User: Which surface of ketosteroid isomerase from Thermomonosporaceae does this minibinder cover?

Target: MDLADRFLTAITSGDTDALRAMYAPGATIWHAGAGVQAVDDNLRTLRWLSRTLRDMRYEDVRRDPLPDGYAQRHVLRGSLPDGSPFELDACLFVTVRDGRIARLEEYADSRGSGPLRELAAAQRAARTDASADARTDARTDARTDARA

Starting binder: MSRVIRVKGEDYSVGLVEAVFRMVRDKPREEAVRLIVEWLVHRFENDLRAAVEFLRRAEPLIKPEFRDAFREVKRRVLELYREALRRGEGGGR

Folding the sequences together gives this model.
């Protein structure tokens, strides 16, 4: 199973250990409109996503090779907690180095993601409260969760 | 005041559950309860013991407007847990 397929399978299964092993040291994830996300924050967001959406899956996946990686277009689908469908169109540009993801850049169509953003905001508020004011700085980046 | 409950090393927000209750508020009660039960079981990765622990500790923290629906959700998850124990007790000798 190639890296691109293993990556999607690990996301939908919530397998953060597998995902971490697929990222190169110092890998970066960039989201249009939200900026750069560190691997640990990306993994936290992806795990939250897989446990929030039911039947999370990538559909309409198309890939094209690039000189040092690949481009991918897909639709991320699943069910919101109220049973309604979630759908996010996205394109990824992935740089691969030594068989691992060194850089991932995402452009996503965020229309229809409002309810998921509300859930993510409620979850971020919980994390801020639990920190008892350790005041983490990653809160803004985490709100690009589903569109990552 | 924080309404966060730590279960198995992870923090779970009572406010998140309330946000989900608001998402289903216009549905018939039985459908809303079913959806939330299914979502919680999924969110706790089928660890029904952890889900029950969260629900018992969350109950005194839930806002009054959600209490009746919350208690019904708790009853349904507890029933699932009891059923799972019966199956596991039959095989866990």
């Amino acid at each position: 199973m190639d890296l691109a397929d293993r990556f999607l399978t690990a996301i939908t299964s919530g397998d953060t250990d597998a995902l971490r092993a697929m990222y190169a040291p110092g890998a970066t994830i960039w989201h249009a409109g939200a900026g750069v996300q560190a691997v640990d924050d990306n993994l936290r967001t992806l795990r939250w996503l897989s446990r929030t959406l039911r039947d999370m899956r990538y559909e309409d996946v198309r890939r094209d090779p690039l000189p040092d990686g690949y481009a991918q277009r897909h639709v991320l689908r699943g069910s919101l907690p109220d049973g309604s469908p979630f759908e996010l169109d996205a394109c990824l540009f992935v740089t691969v180095r030594d068989g691992r993801i060194a850089r991932l850049e995402e452009y996503a169509d965020s229309r229809g993601s409002g309810p998921l953003r509300e859930l993510a905001a409620a979850q971020r508020a919980a994390r801020t409260d639990a920190s008892a004011d350790a005041r983490t700085d990653a809160r803004t980046d985490a709100r690009t969760d589903a569109r990552a | 005041m924080s309404r966060v409950i730590r279960v198995k090393g992870e923090d779970y927000s009572v406010g998140l559950v309330e946000a989900v209750f608001r998402m289903v508020r216009d549905k018939p009660r039985e459908e809303a309860v079913r959806l939330i039960v299914e979502w919680l079981v999924h969110r706790f990765e089928n660890d029904l013991r952890a889900a029950v622990e969260f629900l018992r500790r969350a109950e005194p923290l839930i806002k009054p407007e959600f209490r009746d629906a919350f208690r019904e959700v708790k009853r349904r998850v507890l029933e699932l847990y009891r059923e799972a124990l019966r199956r596991g007790e039959g095989g866990g000798r």

Advisor: It covers an arginine-rich helix and the loop after it (target R47 to R54), a loop around P81 and D82, and a helical stretch that includes L119 and A126. All structures and changes in binding here come from computation, not measurement. Each step mutates the parent, meaning the best design so far.

User: What do M23Q, L35K and R43F do together?

Advisor: Binder M23, in helix 1, rests against target P81, D82 and L119. In helix 2, L35 touches target D82, and R43 sits near the like-charged target R51. The combination is predicted to be beneficial and becomes the parent. Q23 hydrogen-bonds to target E118 and the P115 backbone, touching P115 and L119, while K35 meets D82 and G83. F43 lies against R51, with a backbone hydrogen bond to it. Relief of charge repulsion may help, but the mutations cannot be credited separately.

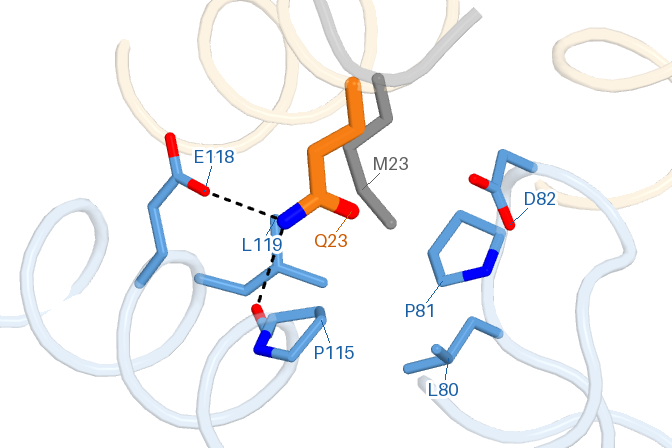
M23Q near target P81, D82, P115, E118 and L119, with the old side chain gray, the new one orange and target residues blue. Each close-up shows one of several predicted models, with close polar atoms joined by dashes; the text follows the consensus of the predictions, so the two can differ.

User: What about F43V?

Advisor: Binder F43 has that side-chain contact and backbone hydrogen bond with target R51. Valine is predicted to be strongly deleterious. It only grazes R51, probably because a short, branched side chain cannot cover an arginine as a flat ring can.

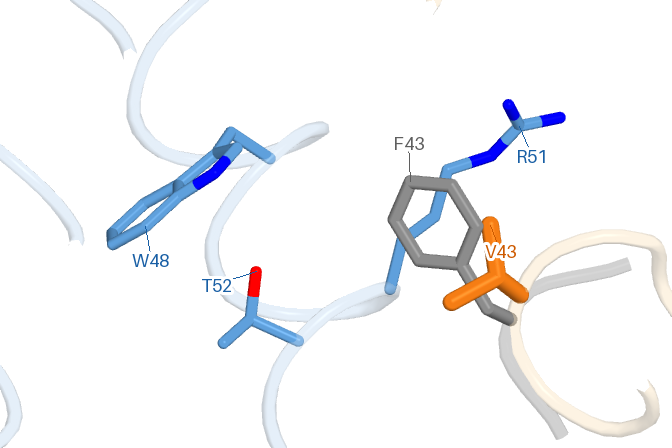
F43V beside target W48, R51 and T52.

User: And Q23G?

Advisor: Binder Q23 reaches target P115, E118 and L119. This mutation is predicted to destabilize the complex greatly. Only a faint contact with target D82 remains. Glycine likely leaves a gap and may also loosen helix 1.

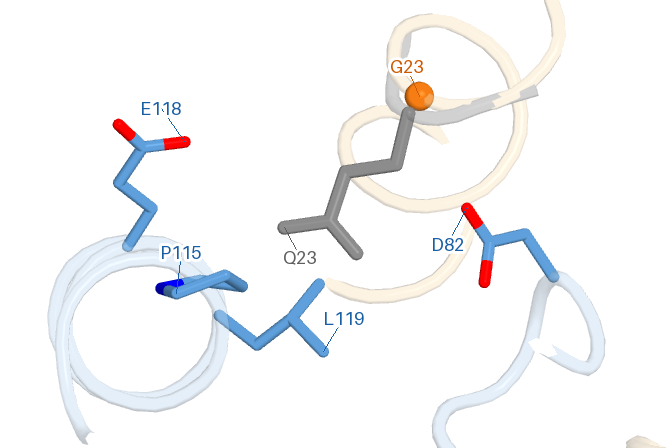
Q23G with target D82, P115, E118 and L119.

User: How does Y12D fare?

Advisor: Binder Y12, in strand 2, lies against target R51 and hydrogen-bonds to it. The change is predicted to be highly deleterious, and no reliable binding arrangement emerges. Although aspartate complements arginine's charge, it presumably lacks the reach and broad face of tyrosine.

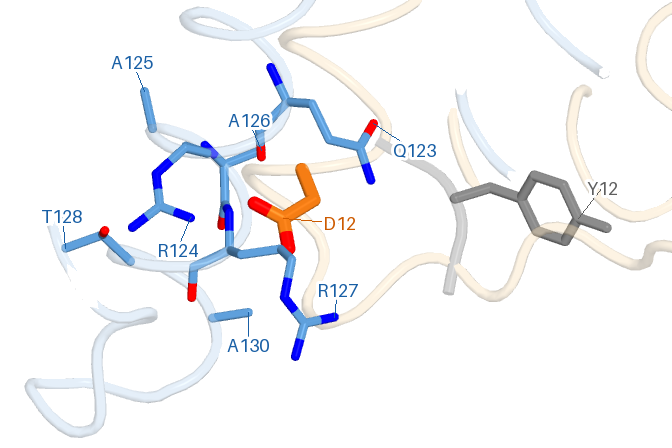
Y12D laid onto the parent's pose, with target Q123 to T128 and A130.

User: What happens with W39I?

Advisor: Binder W39, in helix 2, hydrogen-bonds to the target's T52 backbone and leans on P81. Isoleucine is predicted to destabilize the complex severely, leaving the binder's placement uncertain. It has neither tryptophan's ring NH nor its breadth, so it probably cannot link these two parts of the target.

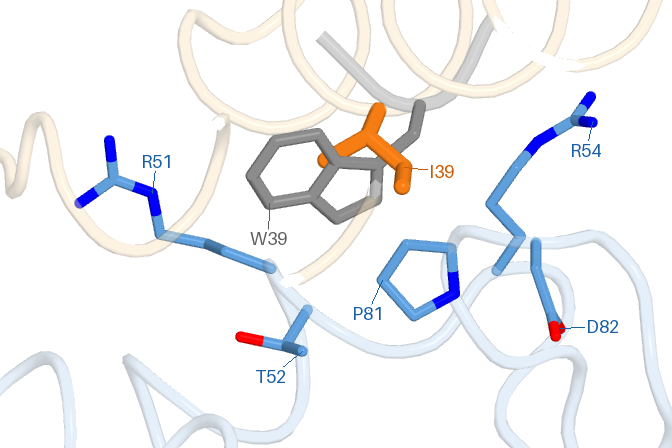
W39I laid onto the parent's pose, near target T52, P81 and D82.

User: Take E10L, F44Y and E45I together. What changes?

Advisor: Binder E10, in strand 2, forms salt bridges with target R47 and R51. E45, in the loop after helix 2, pairs with R47, while F44 has no lasting target contact. The set is predicted to be very deleterious, with no dependable docking. Losing acids beside the arginines is a plausible cause, though no mutation is isolated.

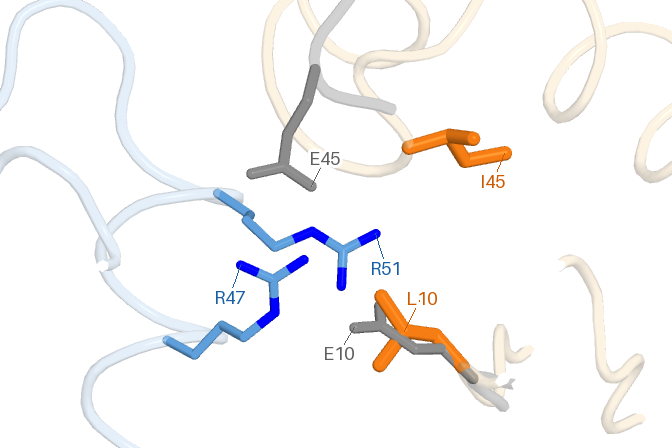
E10L and E45I laid onto the parent's pose, beside target R47 and R51.

User: What does R3I do?

Advisor: Binder R3 sits in a loop near the N-terminus, without persistent target contact. The mutation is predicted to be neutral, so the parent stays. Isoleucine also stays clear of the target, which probably explains the tolerance.

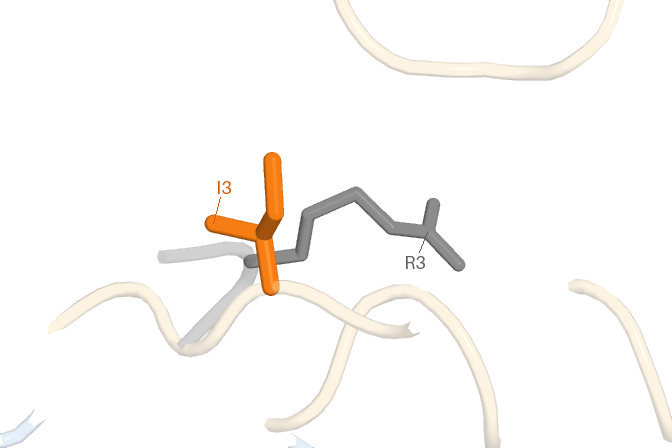
R3I, with no target residue close enough to draw.

User: And E10R alone?

Advisor: Binder E10 pairs with target R47 and R51. Reversing its charge is predicted to destabilize the complex sharply, and no trustworthy bound structure results. Attraction likely turns into repulsion, which suggests this position needs its acid.

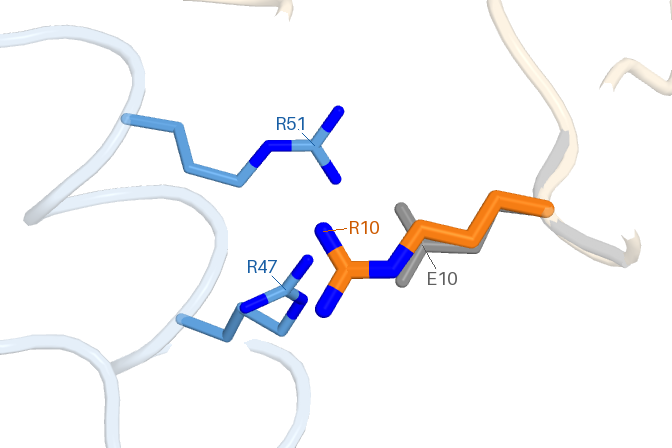
E10R laid onto the parent's pose, beside target R47 and R51.

User: How about F43L?

Advisor: Binder F43 lies against target R51 and makes a backbone hydrogen bond to it. Leucine is predicted to be strongly deleterious. It keeps both interactions, so the local contacts do not explain the drop. Elsewhere, binder E38 gains contact with target R54, and binder W39 loses its hydrogen bond to the T52 backbone. The aromatic ring may help seat helix 2 in a way that neither leucine nor valine can.

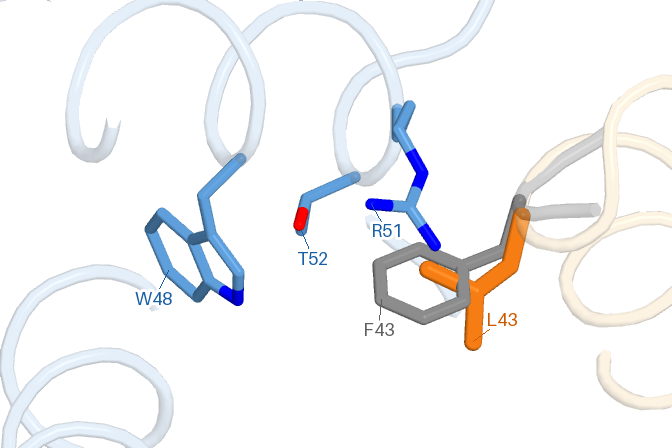
F43L beside target W48, R51 and T52.

User: What follows from K27S?

Advisor: Binder K27, in the loop after helix 1, touches target D82. Serine is predicted to be neutral and is not carried forward. It makes no lasting target contact, but binder K35 gains a hydrogen bond to the D82 backbone, perhaps compensating.

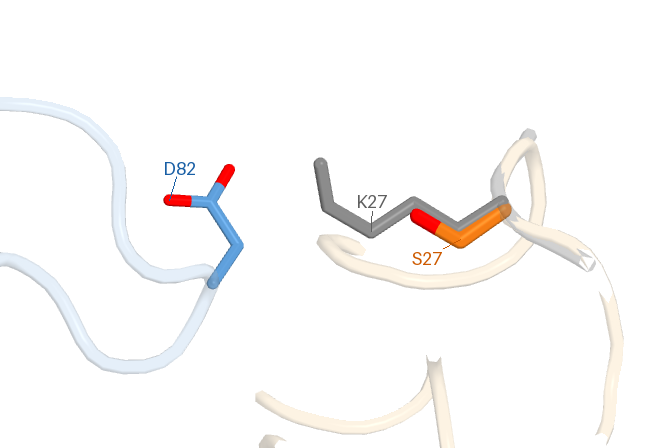
K27S near target D82.

User: What about D11E, L16R and F43S together?

Advisor: Binder D11, in strand 2, only brushes target Q123 and R127. L16, in helix 1, meets target L119, and F43 covers target R51. A large destabilization of the complex is predicted, with no well-defined placement. Losing the ring fits the other results at position 43, and arginine may suit the nonpolar L119 poorly, but their shares are unknown.

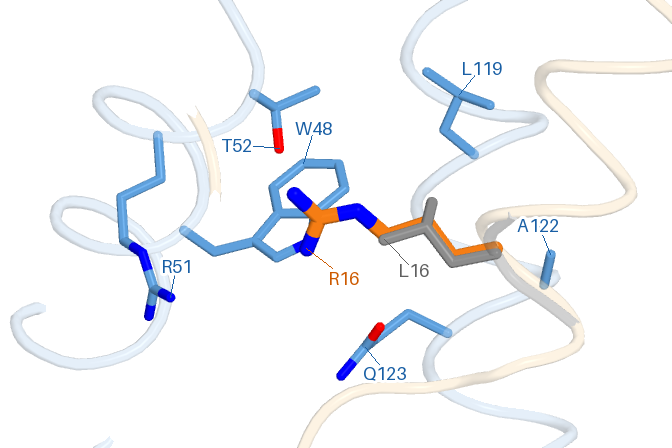
L16R laid onto the parent's pose, with target W48, R51, T52, L119, A122 and Q123.

User: What does H42V do?

Advisor: Binder H42, in helix 2, hydrogen-bonds to the backbone of target S50 and L53 and lies against R51 and R54. Valine is predicted to be highly deleterious, and the binding mode becomes uncertain. Histidine probably caps the end of the target helix, where backbone groups need partners that valine's side chain cannot supply.

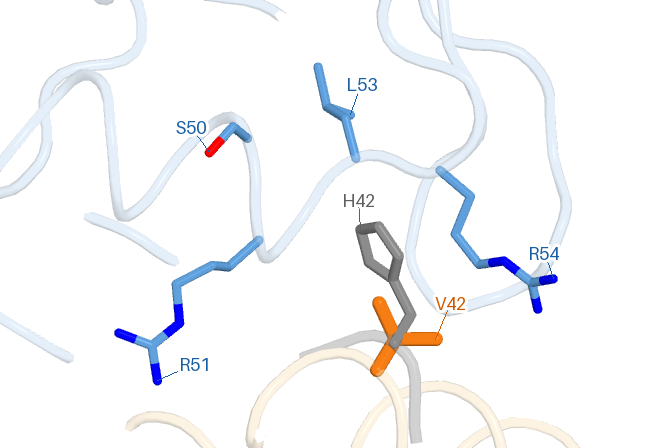
H42V with target S50, R51, L53 and R54.

User: And Y12W, K35P and E45I?

Advisor: Binder Y12 hydrogen-bonds to target R51, K35 touches target D82 and G83, and E45 pairs with target R47. Together the mutations are predicted to destabilize the complex greatly. The binder shifts: W12 and I45 touch R51 and P35 touches D82, but the old hydrogen bond and salt bridge are gone. Binder K27 also loses D82, and F43 loses its backbone hydrogen bond to R51. Proline may distort helix 2, though the lost polar contacts could matter as much.

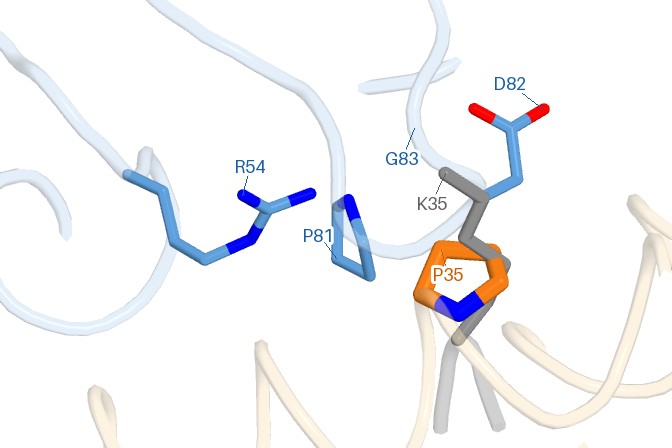
K35P near target R54, P81, D82 and G83.

User: How does W39K fare?

Advisor: Binder W39 spans the target's T52 backbone and P81. Lysine is predicted to be severely deleterious, with no reliable docking. It can donate hydrogen bonds, but it is flexible and brings positive charge near the target's arginines. Taken with isoleucine, this suggests a need for the broad, rigid ring.

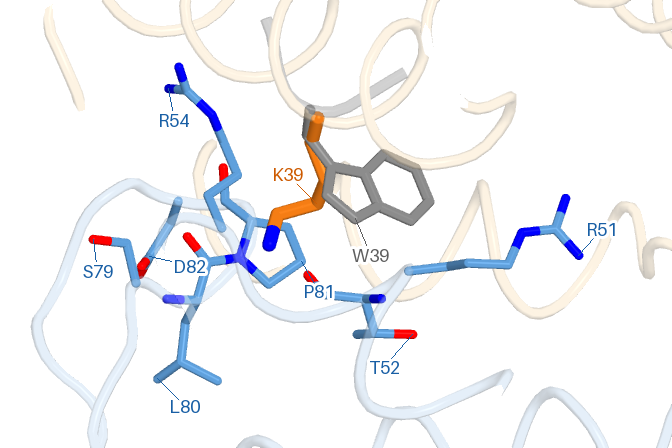
W39K laid onto the parent's pose, with target R51, T52, R54, P81 and D82.

User: What happens with Q23M?

Advisor: Binder Q23 hydrogen-bonds to target E118 and the P115 backbone, and touches P115 and L119. Restoring methionine is predicted to stabilize the complex, and this design becomes the parent. M23 nestles against target L80, P81, D82 and L119. Filling this largely nonpolar patch seems worth more than glutamine's hydrogen bonds. The gain in the first step therefore likely comes from L35K, R43F or both.

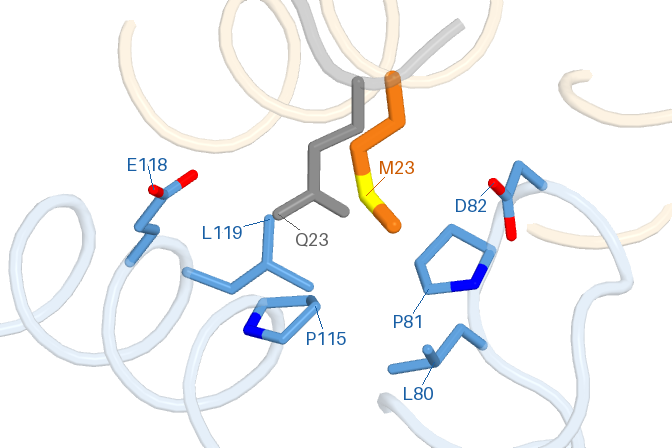
Q23M with target L80, P81, D82, P115, E118 and L119.

User: What about E10R, E38N and E45L together?

Advisor: Binder E10 forms salt bridges with target R47 and R51, and E38, in helix 2, with target R54. E45 pairs with R47 and touches R51. The combination is predicted to be strongly deleterious, leaving no credible bound arrangement. Charge complementarity is presumably lost, but E10R alone already has a large predicted cost, so little can be said about the other two.

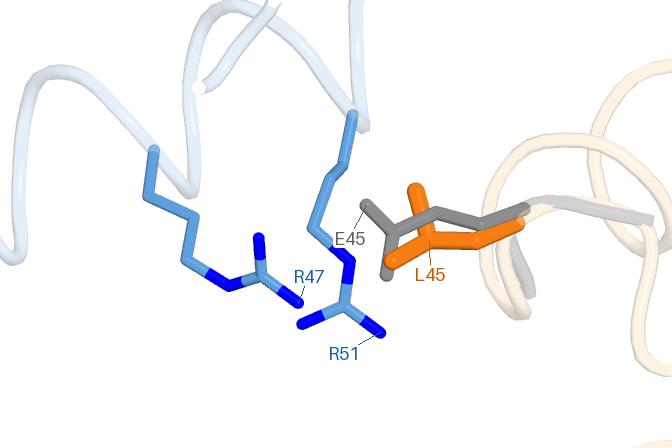
E45L laid onto the parent's pose, beside target R47 and R51.

User: And M23I?

Advisor: Binder M23 contacts target L80, P81, D82 and L119. Isoleucine is predicted to destabilize the complex substantially. It keeps P81 and D82 but loses both leucines. Reach seems to matter as well as hydrophobicity, since the longer, unbranched methionine and glutamine both extend to L119, while isoleucine and glycine do not.

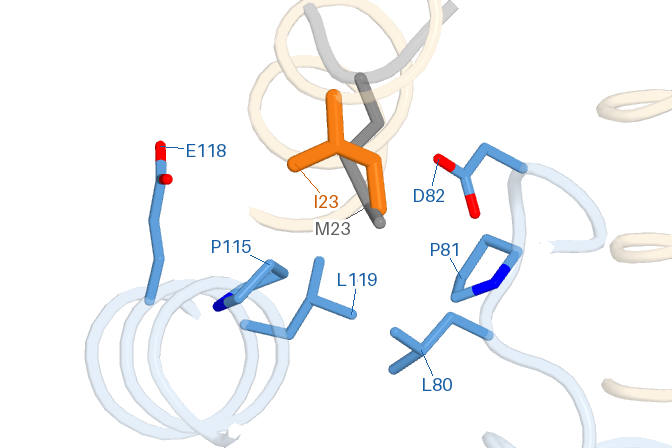
M23I with target L80, P81, D82, P115, E118 and L119.

User: Which design is best overall?

Advisor: The parent produced by Q23M, which differs from the start only by L35K and R43F. It is predicted to bind far better than the starting design, with a confidently modelled interface.

Final binder: MSRVIRVKGEDYSVGLVEAVFRMVRDKPREEAVRKIVEWLVHFFENDLRAAVEFLRRAEPLIKPEFRDAFREVKRRVLELYREALRRGEGGGR

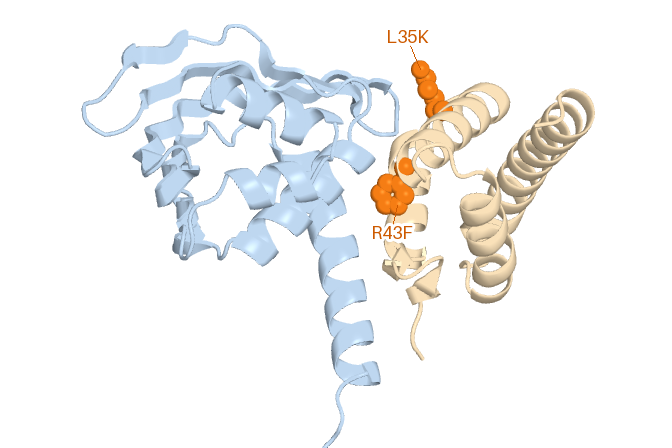
The whole final complex, with the target pale blue, the binder pale orange and the side chains that differ from the start as orange spheres.

User: What does this target want from a binder?

Advisor: Around target R47 and R51, the predictions favor an acid at binder position 10 and aromatic rings at Y12 and F43. They favor H42 and W39 for hydrogen bonds to the target backbone at S50, T52 and L53, with W39 also covering P81. Between target L80, P81 and L119, they favor a long, flexible, nonpolar side chain at binder position 23, with methionine the best of those tried.

Binder E38 and E45 add modelled salt bridges, L16 meets target L119, and K35 sits by target D82, but none of these is changed alone. Binder positions 3 and 27 tolerate the mutations tried. The predictions argue against positive charge facing the target's arginines, against replacing the rings at binder positions 12, 39, 42 and 43 with nonaromatic side chains, and against a short or beta-branched residue at position 23.